# Antibody Fv replacements against an ArsR family regulator

The target is an ArsR family transcriptional regulator from Halobacteria.

Target sequence: MADIQDDVFDALSNEQRRQLLFTLVEYEESIDIDSPPDGFDGGQGAIVERYHVHLPKLADYGFIEWDPQTNVVEEGPRFETIRSVLRLLLENRETLPATLA

Starting design, an antibody Fv with each chain numbered sequentially: VH: QVQLVQSGGGVVQPRRSLRLSCAASGFTFDDAVVHWVRQAPGKGLEWVAVIIDPESDKYYADSVKGRFTVSRDNSKNTLYLQMNSLRAEDTSVYYCARLDLEVGSSKRPVLYFDTWGQGTLVTVSS VL: QPVLTQPPSASGSPGQRVTISCSGSSSIRRIYFLNWYQQLPGTAPKLLIYSYNNRPSGVPDRFSGSKSGTSASLAISGLQSEDEAVYYCAALVSSLNGLYVFGGGTKLTVL

Predicted structure:
């Protein structure tokens, strides 16, 4: 049985998806993917994965809203489900492995 | 100069296996996303499989899930499709196709198949 | 059931305008990067339109594409005999484990 916890852990299992989700929580702003924040990988392979896998996956889970026409990413209808996990990770980053955030 | 050259097709009996190869040249294969697409005789195109990351990101059409395995060897610039438990309905021309990243005036990548292999016929017949 | 549905055939006389539709199934929430391909007999498909309505270099301007929700259309104006081919829409679809999907194809006959 797939449940919301499986969706959350799958969303968090990739560095690009974590980076995007943490950016939404920390800045509480939309992200313009045409001019992404510092730290997003600019390599061609990373960009292809972002559009081919990561943005669609997060949008399908409902954690983001992504409009391919404007290329803006906002919090999605299910973002509250993952927000508390993201905040817990951010608030405890001093005790977590350095590779999480 | 950009090429995908395919090999490995043929006639095979049901429940047997074949491995198809797709050799790339003229571009950086390690960063590329190459798909398998098939077309049964007289029928339309059917997406089959993609490998984005060998460790975590392989995807398959429902019609082949559990029977086909996609893999890649970056040292040989080659994509593979291992086809097990073949059925008559797997009879098709199999294409490999590169999903291209092309920057237009908007600087956004565009995701379409720009380069296709020549196609490899697989016939599953008793 | 097909994820992307196209009419199986279309026809027109030289000089006429033909429109080919592509519709997502009811199970599809989002369609990304919808493209159109032309396939001549015995050849691999060739890109015709990308991202709904963009023409790559070398494609005549009598080919155009449009979008409405989860539906798309390819229009061919000034129909010519060499336009006789099969036309496929294809897209990245987020609600399926398969990331990329082709429509069933539309066989265009020039009368």
């Amino acid at each position: 049985m797939a449940d919301i916890q499986d969706d959350v852990f799958d969303a968090l299992s990739n560095e690009q998806r974590r980076q995007l989700l943490f950016t939404l929580v920390e800045y509480e702003e939309s992200i313009d993917i045409d001019s992404p924040p510092d730290g997003f990988d600019g390599g061609q392979g990373a960009i292809v994965e972002r559009y081919h896998v990561h943005l669609p996956k997060l949008a399908d889970y409902g954690f983001i809203e992504w409009d391919p026409q404007t290329n803006v990413v906002e919090e999605g209808p299910r973002f509250e489900t993952i927000r508390s996990v993201l905040r817990l990770l951010l608030e405890n980053r001093e005790t977590l492995p350095a590779t999480l955030a | 100069q950009v090429q995908l050259v395919q090999s490995g097709g043929g006639v095979v009996q049901p429940r047997r296996s074949l491995r198809l190869s797709c050799a790339a040249s003229g571009f950086t294969f390690d960063d590329a996303v190459v798909h398998w697409v098939r077309q049964a005789p007289g029928k339309g195109l059917e997406w089959v499989a993609v490998i984005i990351d060998p460790e975590s990101d392989k995807y398959y059409a429902d019609s082949v899930k559990g029977r086909f395995t996609v893999s890649r060897d970056n040292s040989k610039n080659t994509l593979y499709l291992q086809m097990n438990s073949l059925r008559a309905e797997d009879t098709s021309v199999y294409y490999c196709a590169r999903l291209d990243l092309e920057v237009g005036s908007s600087k956004r990548p565009v995701l379409y198949f720009d380069t296709w292999g020549q196609g490899t016929l697989v016939t599953v017949s008793s | 059931q097909p994820v992307l549905t196209q009419p199986p055939s279309a026809s027109g006389s030289p000089g006429q305008r033909v429109t080919i539709s592509c519709s997502g199934s009811s199970s599809i929430r989002r369609i990304y990067f919808l493209n159109w391909y032309q396939q001549l007999p015995g050849t691999a498909p060739k890109l015709l339109i990308y991202s709904y309505n963009n023409r790559p270099s070398g494609v005549p301007d009598r080919f155009s594409g449009s979008k409405s929700g989860t539906s798309a259309s390819l229009a061919i104006s000034g129909l010519q005999s060499e336009d006789e081919a099969v036309y496929y829409c294809a897209a990245l679809v987020s609600s399926l484990n398969g990331l990329y999907v082709f429509g069933g194809g539309t066989k265009l006959t020039v009368l």

The structures here, and every verdict on whether a replacement helps, hurts or leaves binding unchanged, are computed, not measured.

## Trial 1: heavy-chain Y59T and L99Q, light-chain L92I

This trial changes heavy-chain Tyr59 in CDR-H2 and Leu99 in CDR-H3, plus light-chain Leu92 in CDR-L3. The trio is predicted to be tolerated: it scores level with the starting design, which remains the best design so far. Tyr59 only grazes target Val53, and Thr59 makes no steady contact. Leu99 has no steady partner, whereas Gln99 hydrogen-bonds to target His52. Ile92 still packs against His52 but loses Pro56. These small gains and losses may cancel out.

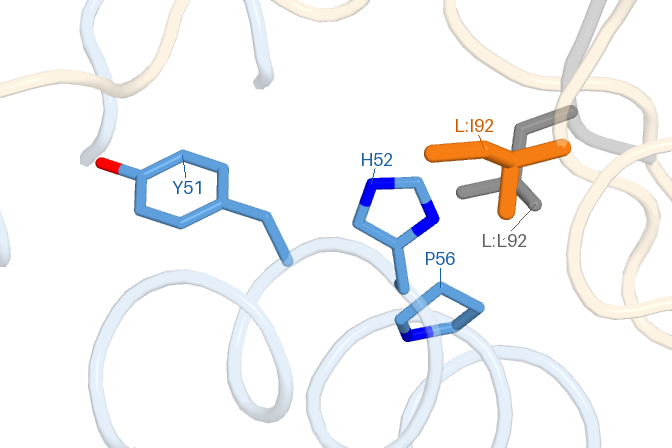
Light-chain L92I near target Tyr51, His52 and Pro56, with the old side chain in gray, the new one in orange and the target in blue. Only one of the repeated predictions is pictured each time, with dashes for its possible hydrogen bonds; some don't hold up in repeat predictions, and the text doesn't count them.

## Trial 2: heavy-chain L111F, light-chain N97L

Here heavy-chain Leu111 in CDR-H3 becomes Phe, and light-chain Asn97 in CDR-L3 becomes Leu. Predicted binding is about the same, so the starting design is kept. Leu111 rests on target Tyr51; the larger, aromatic Phe111 also reaches Val48 and His52. Position 97 has no steady contact either way. Meanwhile, heavy-chain Arg108 loses its hydrogen bond to the backbone of target Pro68, which may offset the added packing.

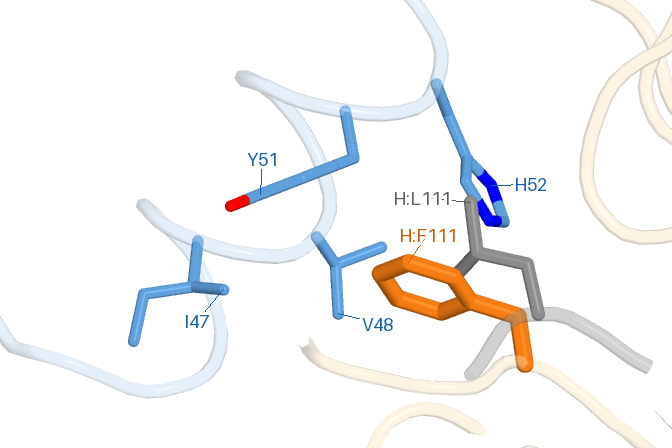
Heavy-chain L111F near target Ile47, Val48, Tyr51 and His52.

## Trial 3: heavy-chain I52K and P109S, light-chain R30M

The replacements fall in CDR-H2, CDR-H3 and CDR-L1. Together they score below the best design so far, which stays unchanged. Ile52 packs on target Glu49 and His52, Pro109 on Ile47 and Tyr51, and light-chain Arg30 on Ala59 while forming a salt bridge with Glu65. The new complex has no reliable modelled arrangement, so its contacts cannot be read. Losing the Arg30 charge probably costs the salt bridge, but the trial does not separate the three effects.

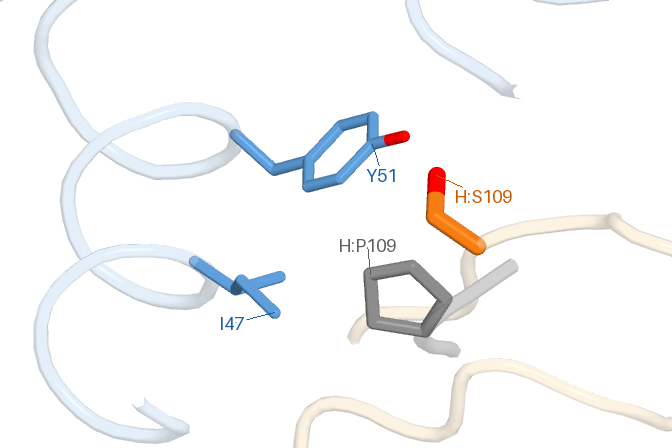
Heavy-chain P109S, laid onto the earlier design's pose, near target Ile47 and Tyr51.

## Trial 4: heavy-chain I52R and L111Y, light-chain Y32F

This trial alters CDR-H2, CDR-H3 and CDR-L1 at once. It is predicted to destabilize the complex, and the starting design is retained. Before the change, Ile52 packs on target Glu49 and His52, Leu111 on Tyr51, and light-chain Tyr32 on Pro56, Trp66 and Pro68. The model does not place the variant dependably. Large, charged Arg52 may suit Ile52's packing site poorly, though either of the other replacements could contribute.

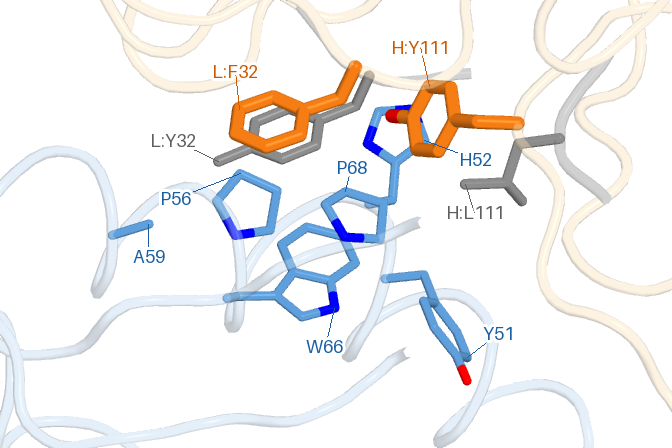
Light-chain Y32F and heavy-chain L111Y, laid onto the earlier design's pose, near target Tyr51, His52, Pro56, Ala59, Trp66 and Pro68.

## Trial 5: light-chain Y32W, S94Y and L99R

All three replacements are in the light chain, the first in CDR-L1 and the others in CDR-L3. They are predicted to be tolerated, with no clear change in score, and are not carried forward. Trp32 keeps Tyr32's packing on target Pro56, Trp66 and Pro68. Ser94 merely brushes Pro56 and Asp60, while the larger Tyr94 packs on both. Position 99 lacks a steady contact before and after. Heavy-chain Arg108 again loses its hydrogen bond to the Pro68 backbone, a possible counterweight to Tyr94's gain.

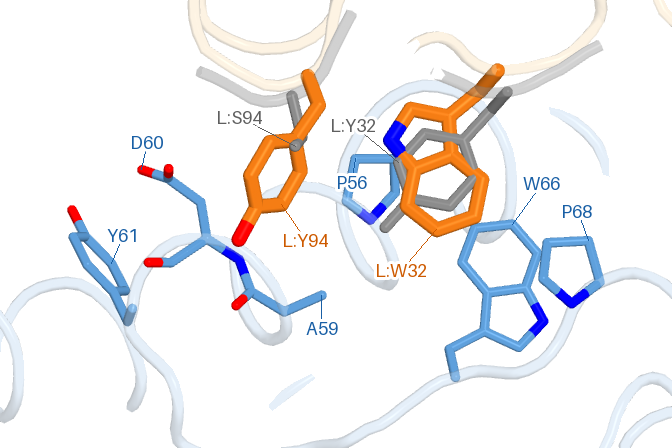
Light-chain Y32W and S94Y near target Pro56, Ala59, Asp60, Tyr61, Trp66 and Pro68.

## Trial 6: heavy-chain I52K and L99P, light-chain L99I

One replacement is in CDR-H2, and the other two are in CDR-H3 and CDR-L3. The combination scores below the best design so far and is set aside. Ile52 starts out packed on target Glu49 and His52; neither residue 99 has a steady target contact. With no trustworthy pose for the variant, the cause stays open. Exchanging greasy Ile52 for charged Lys may weaken the packing, even with acidic Glu49 nearby.

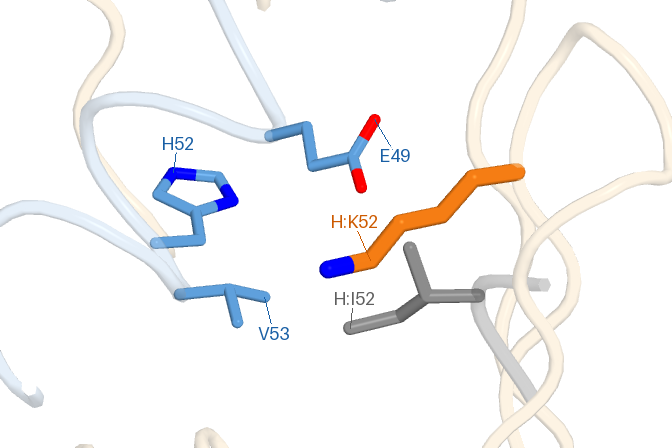
Heavy-chain I52K near target Glu49, His52 and Val53.

## Trial 7: heavy-chain L99E, P109I and L111F

Three CDR-H3 residues change together. The set is predicted to be strongly advantageous, scoring far above the starting design, and it becomes the best design so far. Leu99 had no steady contact; Glu99 hydrogen-bonds to target His52, packs on Val48 and His52, and uses its backbone to hydrogen-bond to Gln44. Ile109 gives up Pro109's packing on Ile47 but keeps Tyr51, and adds packing and a backbone hydrogen bond to Asp34. Phe111 extends Leu111's contact with Tyr51 to Ile47, Val48 and His52.

Nearby, heavy-chain Ile52 gains Gly45, Tyr59 gains a hydrogen bond to Glu49, and Leu101 moves from Val48 to Ile47. Light-chain Arg30 and Tyr32 lose their packing on Ala59 and Pro56. The polar and aromatic gains plausibly work together, but no single replacement can claim the result.

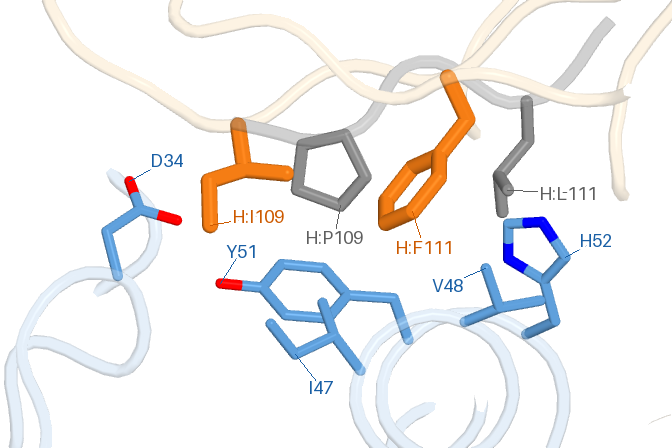
Heavy-chain P109I and L111F near target Asp34, Ile47, Val48, Tyr51 and His52.

## Trial 8: heavy-chain V33T and K107G

Val33 lies in CDR-H1 and Lys107 in CDR-H3. The pair is predicted to stabilize the complex, scoring above the previous best and replacing it. Thr33 packs on target Val48 just as Val33 does, and Gly107, like Lys107, only skims Asp34. Heavy-chain Arg108 even loses its packing on Asn71. The listed contacts do not explain the improvement.

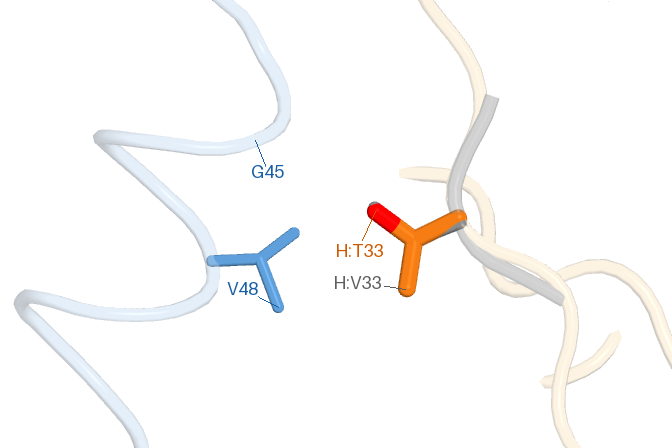
Heavy-chain V33T near target Gly45 and Val48.

## Trial 9: heavy-chain E99L and F111L

Both CDR-H3 positions return to their starting residues. This is predicted to be severely damaging, far below the best design so far, which is unchanged. Glu99 hydrogen-bonds to and packs on target His52, while Phe111 packs on Ile47, Val48, Tyr51 and His52. The variant's pose is too uncertain to show what remains. Leu has neither Glu's hydrogen-bonding side chain nor Phe's aromatic ring, a likely reason for the drop.

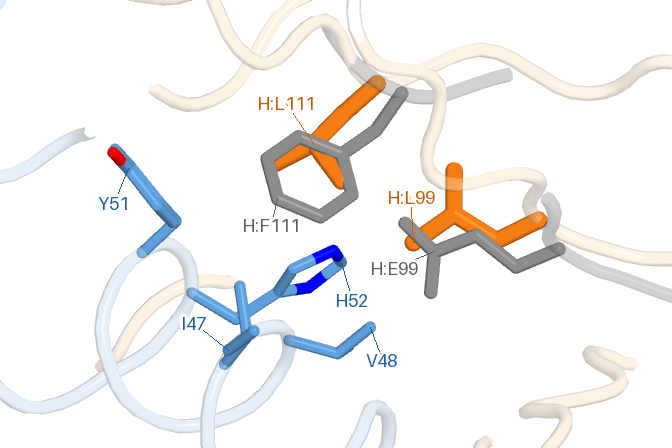
Heavy-chain F111L and E99L near target Ile47, Val48, Tyr51 and His52.

## Trial 10: heavy-chain D57S, R108G and F111Y

The first replacement is in CDR-H2, the others in CDR-H3. Together they score below the best design so far and are dropped. Asp57 sits close to like-charged target Glu49, whereas Ser57 hydrogen-bonds to it. Arg108 hydrogen-bonds to the backbone of Pro68 and Gln69; Gly108 only brushes that loop. Tyr111 keeps His52 but loses Phe111's packing on Ile47, Val48 and Tyr51. Leu101 also moves off Gln44 and Ile47 onto Tyr51. The missing Arg108 side chain is one plausible cost, though not an isolated one.

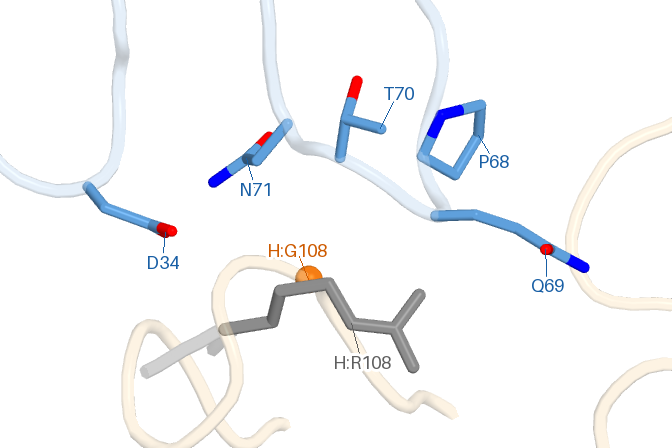
Heavy-chain R108G near target Asp34, Pro68, Gln69, Thr70 and Asn71.

## Trial 11: heavy-chain L101S and F111L

Both replacements lie in CDR-H3. They are predicted to destabilize the complex greatly, so neither is kept. Leu101 packs on target Gln44 and Ile47, but Ser101 only grazes Gln44 and Val48. Leu111 retains just His52 from Phe111's broader patch. Ile109 also loses its packing and backbone hydrogen bond to Asp34. Two smaller side chains probably fill this surface less well.

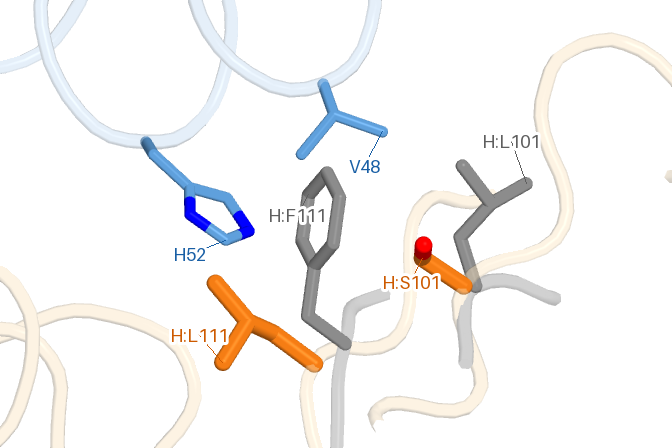
Heavy-chain F111L and L101S near target Val48 and His52, with the old binder laid onto the new pose.

## Trial 12: heavy-chain F111M, light-chain S95D

The replacements are in CDR-H3 and CDR-L3. Their combined score is below the best design so far, which carries on unchanged. Met111 packs only on target His52, without Phe111's contacts to Ile47, Val48 and Tyr51. Light-chain Ser95 barely meets Asp60, and Asp95 puts a second negative charge beside it. Lost aromatic packing and charge repulsion could both contribute.

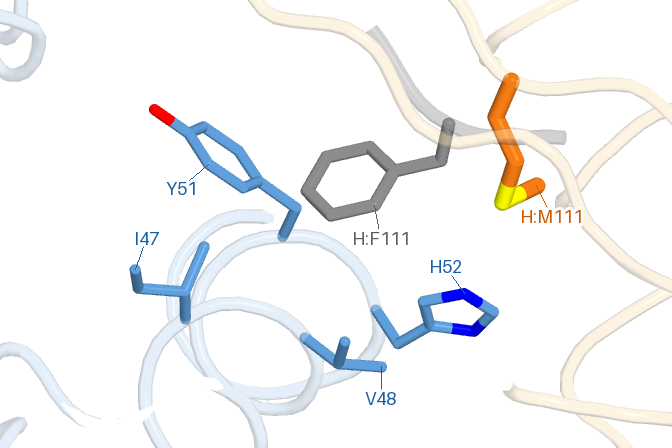
Heavy-chain F111M near target Ile47, Val48, Tyr51 and His52.

## Trial 13: heavy-chain D31E, I52R and L101I

This trial spans CDR-H1, CDR-H2 and CDR-H3. It is predicted to be highly damaging, and the best design so far stands. Asp31 only skims target Gln44 and Gly45, Ile52 packs on Gly45 and Glu49, and Leu101 packs on Gln44 and Ile47. No dependable pose emerges for the variant. Arg52's bulk and charge may disrupt the packing, but the trial cannot assign the loss.

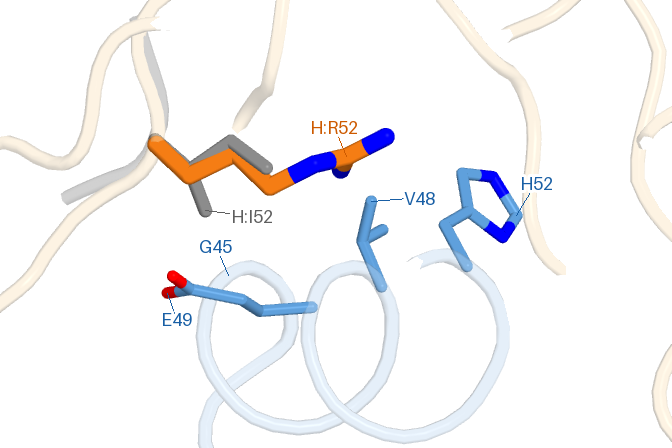
Heavy-chain I52R, laid onto the earlier design's pose, near target Gly45, Val48, Glu49 and His52.

## Trial 14: heavy-chain F111Y, light-chain Y32F and S94L

One CDR-H3 replacement joins two in CDR-L1 and CDR-L3. The result scores far below the best design so far and is rejected. Phe111 packs on target Ile47, Val48, Tyr51 and His52; light-chain Tyr32 packs on Trp66 and Pro68; Ser94 lightly touches Pro56 and Asp60. The variant has no settled pose. Tyr111 may place an unwelcome polar group among greasy neighbors, but the light-chain changes are also candidates.

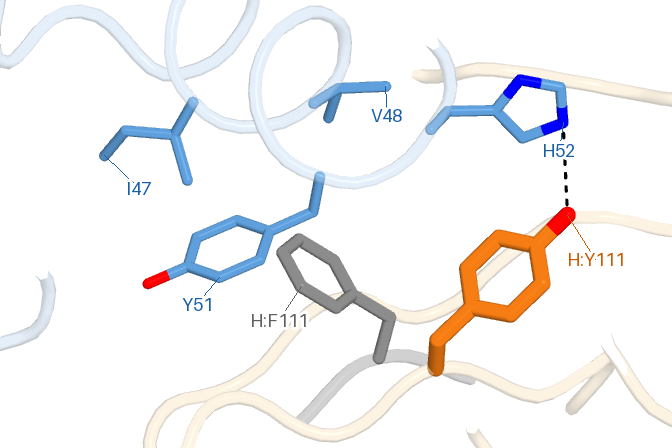
Heavy-chain F111Y near target Ile47, Val48, Tyr51 and His52.

## Trial 15: heavy-chain V103R and G104L, light-chain F33S

Two CDR-H3 replacements accompany one in CDR-L1. The set is predicted to be advantageous, scores above the previous best and is carried forward. Val103 has no steady contact, while Arg103 hydrogen-bonds to the backbone of target Asp34. Position 104 stays without one. Ser33 abandons Phe33's packing on Tyr51 and Trp66, but light-chain Arg30 now packs on Trp66 and Pro68, giving up its salt bridge with Glu65. Positive Arg103 beside acidic Asp34 is a plausible benefit, though not isolated.

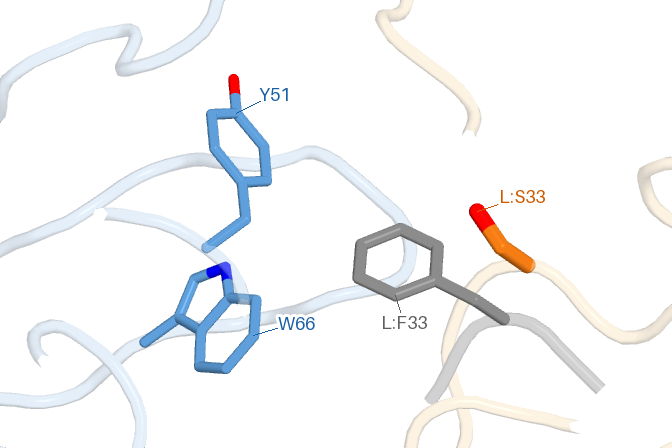
Light-chain F33S near target Tyr51 and Trp66.

## The best design overall

The design carried forward from Trial 15 is the best overall, with a score far above the starting design.

Final design: VH: QVQLVQSGGGVVQPRRSLRLSCAASGFTFDDATVHWVRQAPGKGLEWVAVIIDPESDKYYADSVKGRFTVSRDNSKNTLYLQMNSLRAEDTSVYYCAREDLERLSSGRIVFYFDTWGQGTLVTVSS VL: QPVLTQPPSASGSPGQRVTISCSGSSSIRRIYSLNWYQQLPGTAPKLLIYSYNNRPSGVPDRFSGSKSGTSASLAISGLQSEDEAVYYCAALVSSLNGLYVFGGGTKLTVL

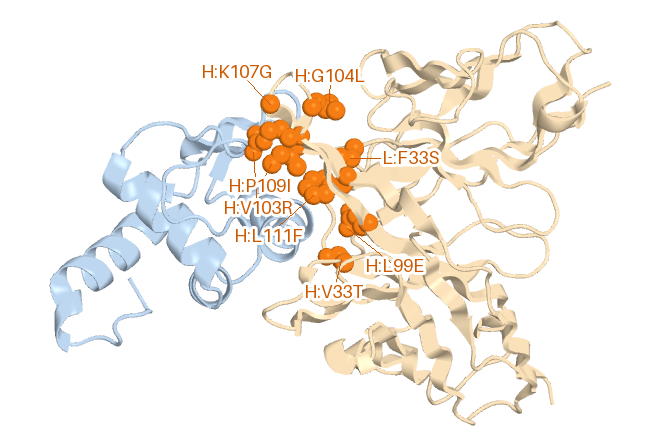
The whole final complex, with the target in pale blue, the binder in pale orange and the side chains that differ from the start as orange spheres.

## What this target wants from a binder

The predictions favor a heavy chain that covers target Ile47, Val48, Tyr51 and His52 with greasy and aromatic side chains. Phe111 is the preferred residue there: once it is in place, every trial replacing it with Leu, Tyr or Met scores lower, always alongside other changes. Ile109 and Leu101 support this patch, and Ile52 covers Gly45 and Glu49. Lys or Arg at position 52 appears only in lower-scoring trials, so a charge there is best avoided, though never tested alone.

His52 also favors a polar partner, and Glu99 fills that role in the final design. Around the target's loops, long basic side chains look useful: Arg108 reaches the backbone of Pro68 and Gln69, and Arg103 that of Asp34. On the light chain, Arg30 forms a salt bridge with Asp60, and an aromatic residue at position 32 packs on Trp66 and Pro68. Trp is tolerated at 32, while Phe appears only in lower-scoring combinations.

Extra negative charge near Asp60 is a reasonable thing to avoid. Heavy-chain Glu55 and Asp57 still sit near like-charged Glu49, and whether relieving that would help remains unresolved.